Biochemist: One lysine stands out at this site, held in a salt bridge by the starting antibody Fv. It belongs to our target, a LAGLIDADG homing endonuclease domain-containing protein from Bacillaceae.

Target sequence: MLKSWEAAYVAGIIDGEGTISFKNIDSKGKRNPVIAITSSDLKMLVFIQSLLSGSLSSKKMMISGQPTYIYTIEIKQKETIREALSQIQQFLRADHKKEEVERVLENFSSDSNRNILRPKQPASNMFLMEKAY

Starting VH and VL: VH: EVQLVESGGGLVQPGGSLRLSCAASGYTFTNYDMNWVRQAPGKGLEWMGWIHTELDVAIYADSVKGRFTFSLDTSKSTAYLQMNSLRAEDTAVYYCARADQSQPPDYWGQGTLVTVSS VL: DIQMTQSPSSLSASVGDRVTITCKASQNIDDRLAWYQQKPGKAPKALIYSASSLESGVPYRFSGSGSGTDFTLTISSLQPEDFATYYCQQYGVFPWTFGQGTKVEIK

Here is the predicted structure of the unmutated complex.
């Protein structure tokens, strides 16, 4: 259970850097939602993990000959996603993100729906569109 | 030459505490992460966790989370492992192991034995 | 947590034999797999990273292959100094995990 300031913080991060995708294909071929946050800020992601759990991974990239480390937290458990999105929904400010989250939450209400619609935009473009508004 | 020297191992009673040190030399300490790995007698390797030496941020394996704490003294190029509430199953050789960030260990210390027995 | 399963748990072989050790991950780890050699009373020694990249100073008779969930360490012609225990390790998802080890013994 998130405190309101924790939910607002997570909502702000999801607005700016979060993606929701249906990449998680289970053993039966069903596509399930995944919340992913990718950042170079490890301390922020460790804090998000303390609030939402989730799996943390890292990737080394070479940019201009310098190693750069990118971290990703992924939340894949259906109930965890439902609880997190339900708690942060009221604090989202980006309209496209609000619509996306509403759609995901509606699909949890319909347990018979195995093919959840995917977001139209790739994750990398959401950040730029939110800033441009 | 890269060197990692663990110290501080010994005999401790159940419920006790012990602090291990890992003194690093031969490289820039904050350019590499430090891993802690243990091996019970006659058993395999168990990753215990990892600490980012520049950011001072740690990730722990579930088996030690809450009881063990990683820390650093970058002025001494030294990593520490504080072990509390020790149990018999914590008896092992404890290794520190250096790694480039997000990479597996490339250099290991020789290990220090911790025995938890009454 | 990602479970790493090595096969076989032990094997006996002669000098000159080709030895193959497998490691299976419980979920996809791409190429984020390392191999280690450990002799009794010694610290592990890094052999391979990124599934197939040989560490500096490791003899060319060692090679690694695989991606995703299935990985293999091969010793093309076993030497007397290769009798040891070998471990795989995934480093794709925290917590990082080791396989249970494969002991290679003289026949």
């Amino acid at each position: 259970m998130l405190k309101s300031w924790e939910a607002a913080y997570v909502a702000g991060i999801i607005d700016g850097e979060g993606t929701i995708s249906f990449k998680n294909i289970d053993s039966k071929g069903k596509r399930n939602p995944v919340i992913a946050i990718t950042s170079s800020d490890l301390k922020m992601l460790v804090f998000i993990q303390s609030l939402l759990s989730g799996s943390l991974s890292s990737k080394k990239m070479m940019i201009s000959g310098q190693p750069t480390y990118i971290y990703t937290i992924e939340i894949k458990q259906k109930e965890t996603i439902r609880e997190a999105l339900s708690q942060i929904q009221q604090f989202l400010r980006a309209d496209h993100k609000k619509e996306e989250v509403e759609r995901v939450l509606e699909n949890f209400s319909s347990d018979s729906n195995r093919n959840i619609l995917r977001p139209k935009q790739p994750a990398s473009n959401m950040f730029l569109m939110e800033k441009a508004y | 030459e890269v060197q990692l020297v663990e110290s501080g191992g010994g005999l401790v009673q159940p419920g006790g505490s012990l602090r291990l040190s890992c003194a690093a030399s031969g490289y820039t300490f904050t350019n590499y992460d430090m891993n802690w790995v243990r091996q019970a007698p006659g058993k395999g390797l168990e990753w215990m966790g990892w600490i980012h030496t520049e950011l001072d941020v740690a990730i722990y394996a579930d088996s030690v989370k809450g009881r063990f704490t990683f820390s650093l003294d970058t002025s001494k190029s030294t990593a520490y492992l504080q072990m509390n509430s020790l149990r018999a199953e914590d008896t092992a050789v404890y290794y520190c192991a250096r790694a480039d960030q997000s990479q597996p260990p490339d250099y290991w210390g020789q290990g220090t034995l911790v025995t938890v027995s009454s | 947590d990602i479970q790493m399963t090595q096969s076989p748990s032990s094997l006996s072989a002669s000098v000159g034999d080709r030895v193959t050790i497998t490691c299976k991950a419980s979920q996809n780890i791409d190429d984020r797999l390392a191999w280690y050699q450990q002799k009794p009373g010694k610290a592990p020694k890094a052999l391979i990273y990124s599934a197939s990249s040989l560490e500096s100073g490791v003899p060319y008779r060692f090679s690694g292959s695989g991606s995703g969930t299935d990985f293999t360490l091969t010793i093309s012609s076993l030497q007397p100094e290769d009798f040891a225990t070998y471990y795989c390790q995934q480093y794709g998802v925290f917590p990082w995990t080791f396989g249970q080890g494969t002991k290679v013994e003289i026949k």

What surrounds that lysine?

Structural biologist: It is Lys60, numbering sequentially along each chain. Residues without a VH or VL label are the target's. Lys60 ends a strand segment beginning at Ser55, near strand residues Tyr69 and Tyr71, and a helix contributes Leu42 and Lys43. All the structures and binding effects we discuss are computed, not measured.

Biochemist: Take VH Gln101→Leu + VH Ser102→Gln, in CDR-H3. Both original residues lie against Tyr69, and the serine hydrogen-bonds to Ser58.

Structural biologist: Predicted binding is weaker than for the starting design, our incumbent. The mutant has no reliable placement, so its contacts are unknown. Losing a polar group at one position or adding length at the other could be responsible.

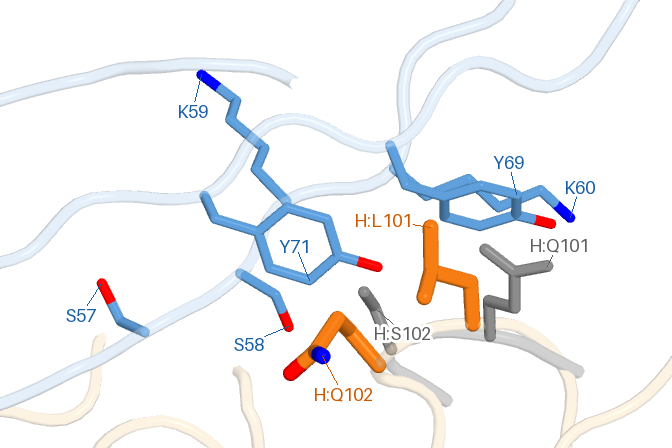
VH Gln101→Leu + VH Ser102→Gln, superimposed near Ser58 and Tyr69, with old side chains gray, new ones orange and target residues blue. Here and below, any dashes link polar atoms that lie close in one sampled model; the discussion ignores those that don't recur across predictions.

Biochemist: What about VH Leu55→Trp + VH Ile59→Val + VL Val93→Thr? The leucine grazes Leu42 and Lys43, the isoleucine rests on Leu56, and the valine brushes Ser55 through Ser57.

Structural biologist: The modelled interaction gets weaker, with no dependable pose. Tryptophan may be too bulky, or the shorter valine may cover less of Leu56.

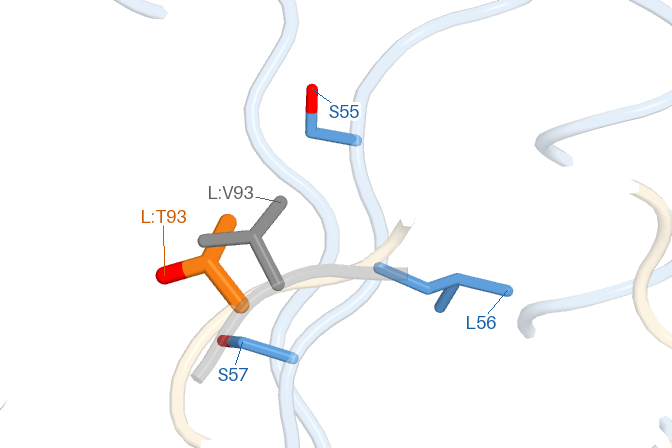
VL Val93→Thr beside Ser55, Leu56 and Ser57.

Biochemist: Consider VH Ile59→Met + VH Ser102→Thr + VL Phe94→Val. The isoleucine and phenylalanine both contact Leu56, the latter also through a backbone hydrogen bond, while the serine meets Ser58 and Tyr69.

Structural biologist: That is expected to reduce affinity, and the docking is uncertain. Valine could keep a backbone bond, but offers far less nonpolar surface than a ring, which may matter at Leu56.

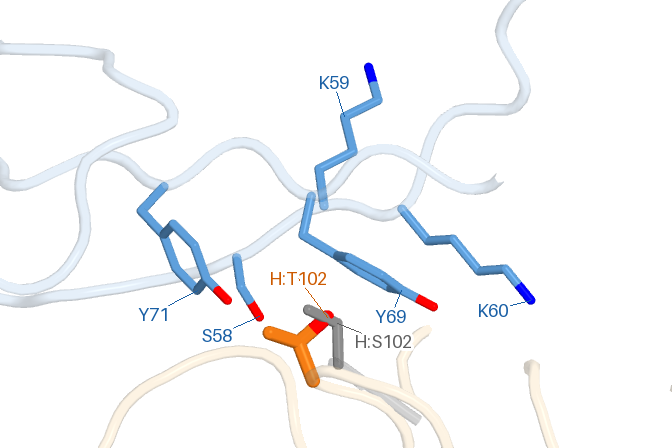
VH Ser102→Thr, superimposed near Ser58 and Tyr69.

Biochemist: And VH Ser102→Arg + VL Gly92→Lys? The serine bonds to Ser58, and the glycine skims Ser57 and Ser58.

Structural biologist: The pair is predicted to weaken binding. No clear arrangement emerges, though two added positive charges near Lys59 and Lys60 could be unfavorable.

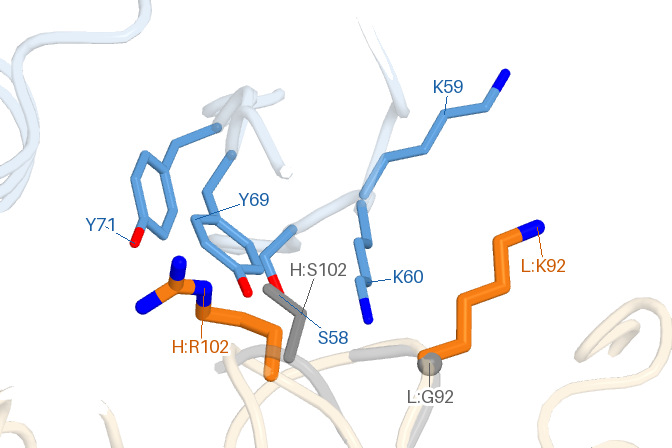
VH Ser102→Arg + VL Gly92→Lys, superimposed near Ser58, Lys59 and Lys60.

Biochemist: Suppose those positions turn acidic, in VH His52→Phe + VH Ser102→Asp + VL Gly92→Asp. The histidine sits against Leu42, and the other two flank Ser58.

Structural biologist: Predicted binding is weaker, and the complex is poorly defined. Nearby lysines apparently don't guarantee a place for a carboxylate, although the phenylalanine could equally be at fault.

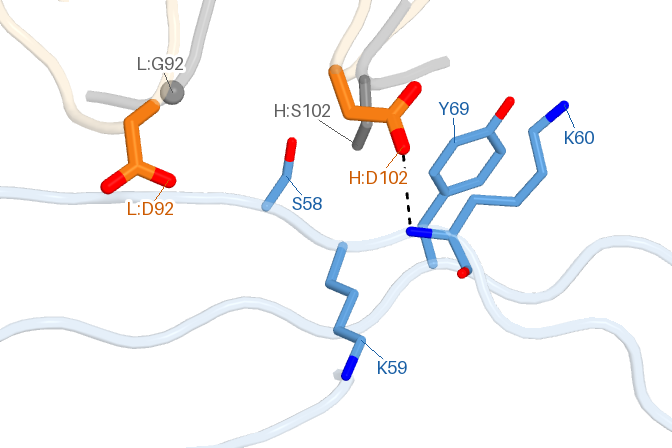
VH Ser102→Asp + VL Gly92→Asp near Ser58, Lys59 and Lys60.

Biochemist: How about VH Asp100→Glu + VH Ser102→Ala? The aspartate forms the Lys60 salt bridge and hydrogen-bonds to Tyr69. The serine touches that tyrosine and bonds to Ser58.

Structural biologist: The modelled interaction gets much stronger, making this the incumbent. VH Glu100 keeps both polar links and now also lies against Lys60 and Tyr69. VH Ala102 gives up the serine's hydrogen bond and contacts Lys59. Elsewhere, VH Gln101 gains a hydrogen bond to Tyr71, VH Gln103 meets Lys60, and VL Arg32 bonds to the Ser58 backbone. A longer acid and a smaller neighbor may let the loop seat better, but their contributions can't be separated.

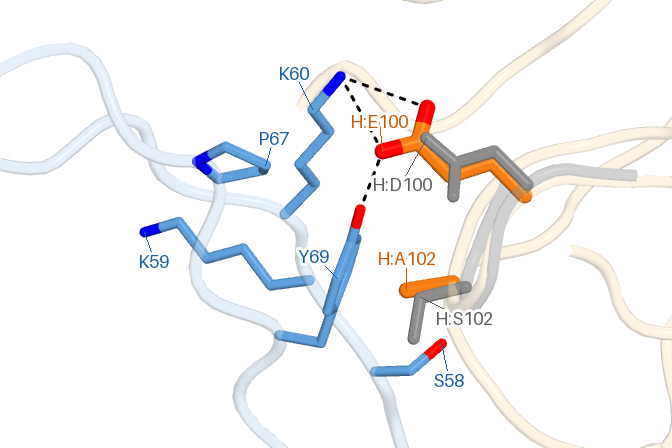
VH Asp100→Glu + VH Ser102→Ala, superimposed near Lys59, Lys60 and Tyr69.

Biochemist: From there, take VH Val57→Ile + VL Gly92→Arg + VL Val93→Thr. The VH valine contacts Leu42 and Lys43, the glycine now shares a backbone hydrogen bond with Ser58, and the VL valine brushes Ser55 through Ser57.

Structural biologist: These are expected to enhance affinity, and all three join the incumbent. VH Ile57 rests on Lys43, no longer on Leu42. VL Arg92 retains the backbone bond, and VL Thr93 remains peripheral. Isoleucine may suit the lysine's hydrocarbon stem, but the contacts don't really explain the gain.

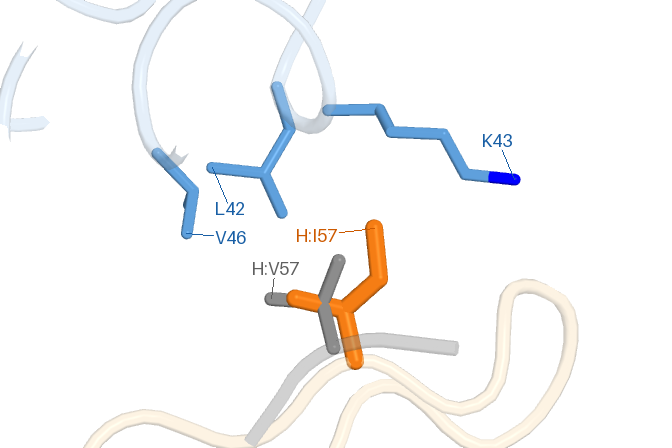
VH Val57→Ile beside Leu42, Lys43 and Val46.

Biochemist: What of VH Gln101→Phe + VH Gln103→Phe + VL Arg92→Leu? The first glutamine contacts Tyr69 and bonds to Tyr71, the second touches Lys60, and the arginine bonds to Ser58 through its backbone.

Structural biologist: Predicted binding is far weaker, with no trustworthy pose. Phenylalanine cannot supply the hydrogen bond to Tyr71, and two rings may crowd the loop.

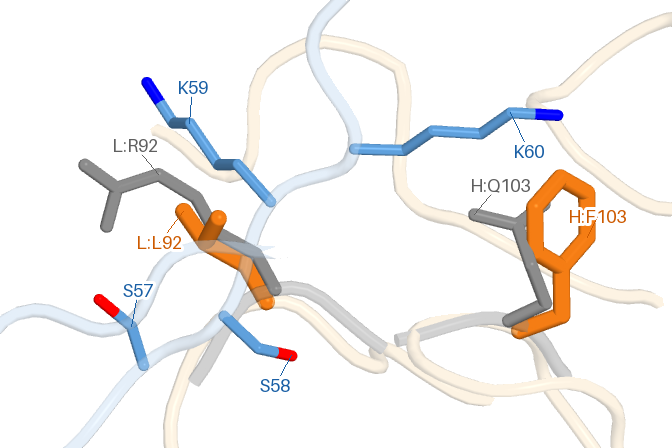
VL Arg92→Leu + VH Gln103→Phe along Ser57 through Lys60.

Biochemist: Then VH His52→Gly + VL Arg92→Ile? The histidine now only grazes Leu42, and the arginine has its backbone link to Ser58.

Structural biologist: This is predicted to weaken binding greatly. VH Gly52 makes no persistent contact. VL Ile92 preserves the backbone bond, yet VH Ala102 loses touch with Ser58 and Lys59. Either mutation might disturb how neighboring loops sit.

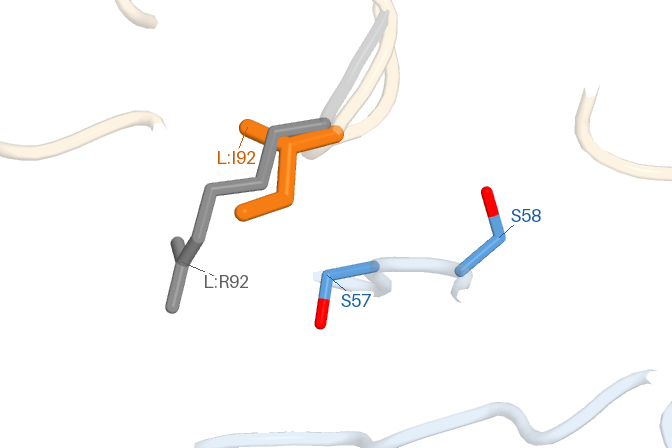
VL Arg92→Ile beside Ser57 and Ser58.

Biochemist: Consider VH Glu100→Tyr + VH Gln101→Leu. The glutamate engages Lys60 and Tyr69, and the glutamine engages Tyr69 and Tyr71.

Structural biologist: The modelled interaction gets much weaker, and the placement is unresolved. Tyrosine can't form the salt bridge, and leucine's side chain can't hydrogen-bond, so lost polar pairing is a plausible cause.

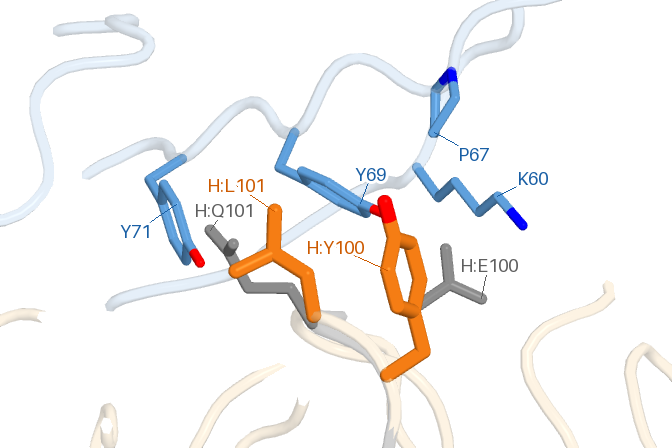
VH Glu100→Tyr + VH Gln101→Leu, superimposed near Lys60, Tyr69 and Tyr71.

Biochemist: What happens with VH Ala102→Ser + VL Arg32→Lys + VL Thr93→Val? The alanine sits on Ser58 and Lys59, the arginine bonds to the Ser58 backbone and touches Lys59, and the threonine skims Ser55 through Ser57.

Structural biologist: Expect a large reduction in affinity. The pose shifts, and VH Ser102 regains its Ser58 hydrogen bond and Tyr69 contact. VL Lys32 has no stable contact, and VL Val93 stays marginal. VH Glu100 stops packing against Lys60. The serine may favor a poorer seating, or the lysine may fail to replace arginine's backbone link.

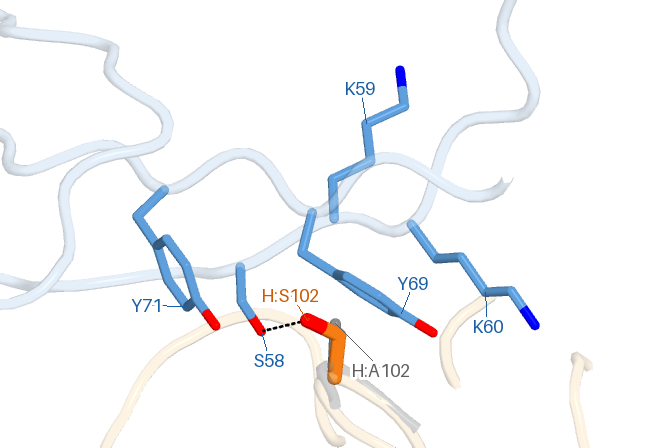
VH Ala102→Ser near Ser58, Lys59 and Tyr69.

Biochemist: And VH His52→Phe + VH Ile57→Tyr, in CDR-H2? The histidine brushes Leu42, and the isoleucine leans on Lys43.

Structural biologist: Predicted binding is much weaker. Without a credible pose, I can only suggest that these larger rings fit poorly against the helix.

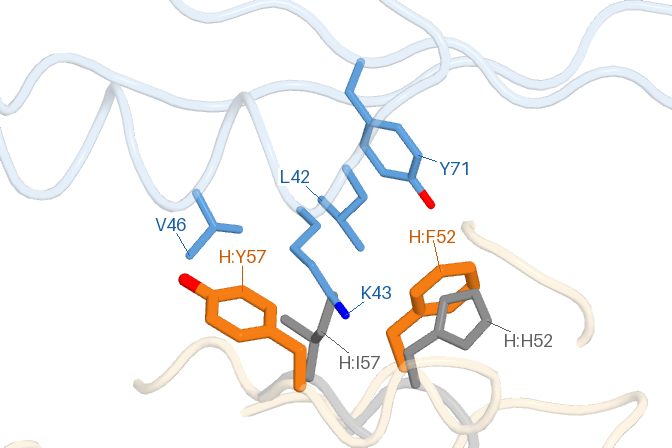
VH His52→Phe + VH Ile57→Tyr, superimposed near Leu42 and Lys43.

Biochemist: Take VH Ile57→Ser + VH Glu100→His + VL Arg32→Lys. The original residues meet, respectively, Lys43, Lys60 with Tyr69, and Ser58 with Lys59.

Structural biologist: The combination is predicted to weaken binding sharply, leaving the orientation uncertain. Histidine removes the negative charge opposite Lys60 and serine sheds nonpolar surface. Any of the three mutations could contribute.

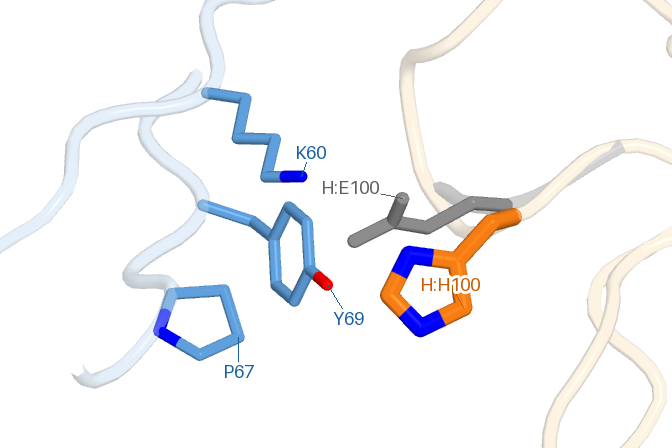
VH Glu100→His, superimposed near Lys60, Pro67 and Tyr69.

Biochemist: How does VH Glu100→Gln + VH Ala102→Gln fare? The glutamate pairs with Lys60 and Tyr69, while the alanine lies against Ser58 and Lys59.

Structural biologist: The modelled interaction gets far weaker, with no settled complex. Glutamine has glutamate's shape without its charge, which suggests the salt bridge matters. However, the bulk replacing alanine could also explain it.

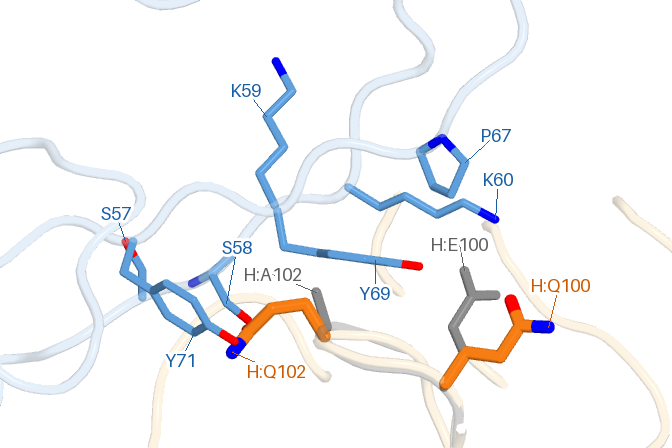
VH Glu100→Gln + VH Ala102→Gln, superimposed near Ser58, Lys60 and Tyr69.

Biochemist: What about VH Gln101→Val + VH Ala102→Glu + VL Arg32→Phe? The glutamine meets both tyrosines, and the alanine and arginine both touch Ser58 and Lys59.

Structural biologist: That is expected to reduce affinity substantially, and no pose is convincing. Valine and phenylalanine lack the groups that bond to Tyr71 and the Ser58 backbone, and glutamate may not fit alanine's space.

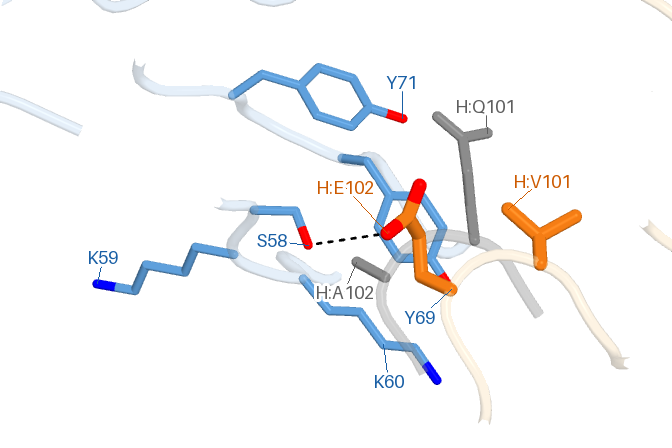
VH Gln101→Val + VH Ala102→Glu near Lys59, Tyr69 and Tyr71.

Biochemist: And VH Asp33→Pro + VL Asp30→Tyr + VL Arg32→Gln? Neither aspartate contacts the target consistently. The arginine bonds to the Ser58 backbone and rests on Lys59.

Structural biologist: Predicted binding is stronger, so this becomes the incumbent. VL Gln32 keeps both interactions, while VH Pro33 and VL Tyr30 make no lasting contact. A neutral amide may provide the hydrogen bond without repelling Lys59, though the other mutations could act indirectly on loop shape.

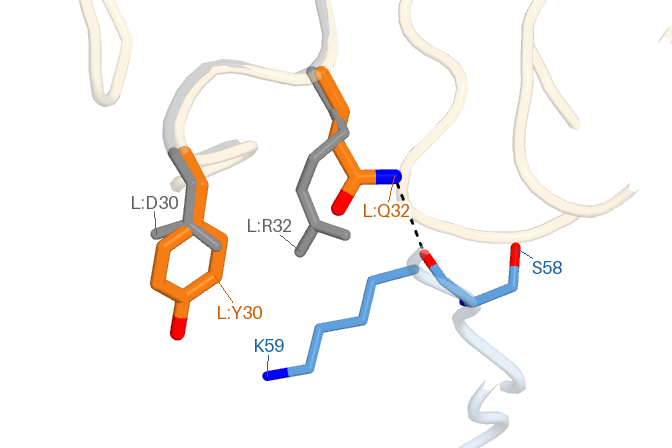
VL Arg32→Gln + VL Asp30→Tyr near Ser58 and Lys59.

Biochemist: Which design comes out best overall?

Structural biologist: That one, with a confidently modelled interface and predicted binding far stronger than at the start. It carries VH Asp33→Pro + VH Val57→Ile + VH Asp100→Glu + VH Ser102→Ala + VL Asp30→Tyr + VL Arg32→Gln + VL Gly92→Arg + VL Val93→Thr.

Final VH and VL: VH: EVQLVESGGGLVQPGGSLRLSCAASGYTFTNYPMNWVRQAPGKGLEWMGWIHTELDIAIYADSVKGRFTFSLDTSKSTAYLQMNSLRAEDTAVYYCARAEQAQPPDYWGQGTLVTVSS VL: DIQMTQSPSSLSASVGDRVTITCKASQNIYDQLAWYQQKPGKAPKALIYSASSLESGVPYRFSGSGSGTDFTLTISSLQPEDFATYYCQQYRTFPWTFGQGTKVEIK

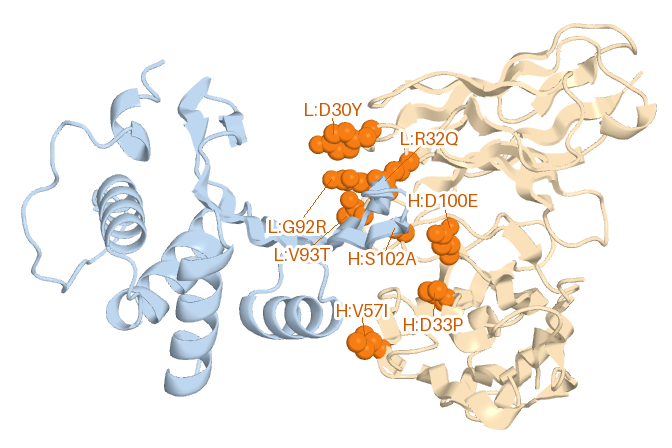
The whole final complex, with the target pale blue, the binder pale orange and side chains that differ from the start as orange spheres.

Biochemist: So what does this target want from a binder?

Structural biologist: The predictions favor an acid with reach, VH Glu100, pairing with Lys60 and Tyr69. Beside it they favor an amide, VH Gln101, for Tyr71, and a small VH Ala102 against Ser58 through Lys60, with VH Gln103 also touching Lys60.

The strand's backbone takes hydrogen bonds from the light chain. At Ser58 these involve the neutral VL Gln32 and the backbone of VL Arg92. At Leu56 the partner is VL Phe94, which also provides nonpolar contact. On the helix, aromatic VH Trp50 covers Leu42 and aliphatic VH Ile57 meets Lys43.

The predictions disfavor losing the charge at VH 100, hydrophobic replacements at VH 101, anything larger than alanine at VH 102, lysine or phenylalanine at VL 32, and larger rings in CDR-H2. Every mutant combines several mutations, so these preferences remain inferences.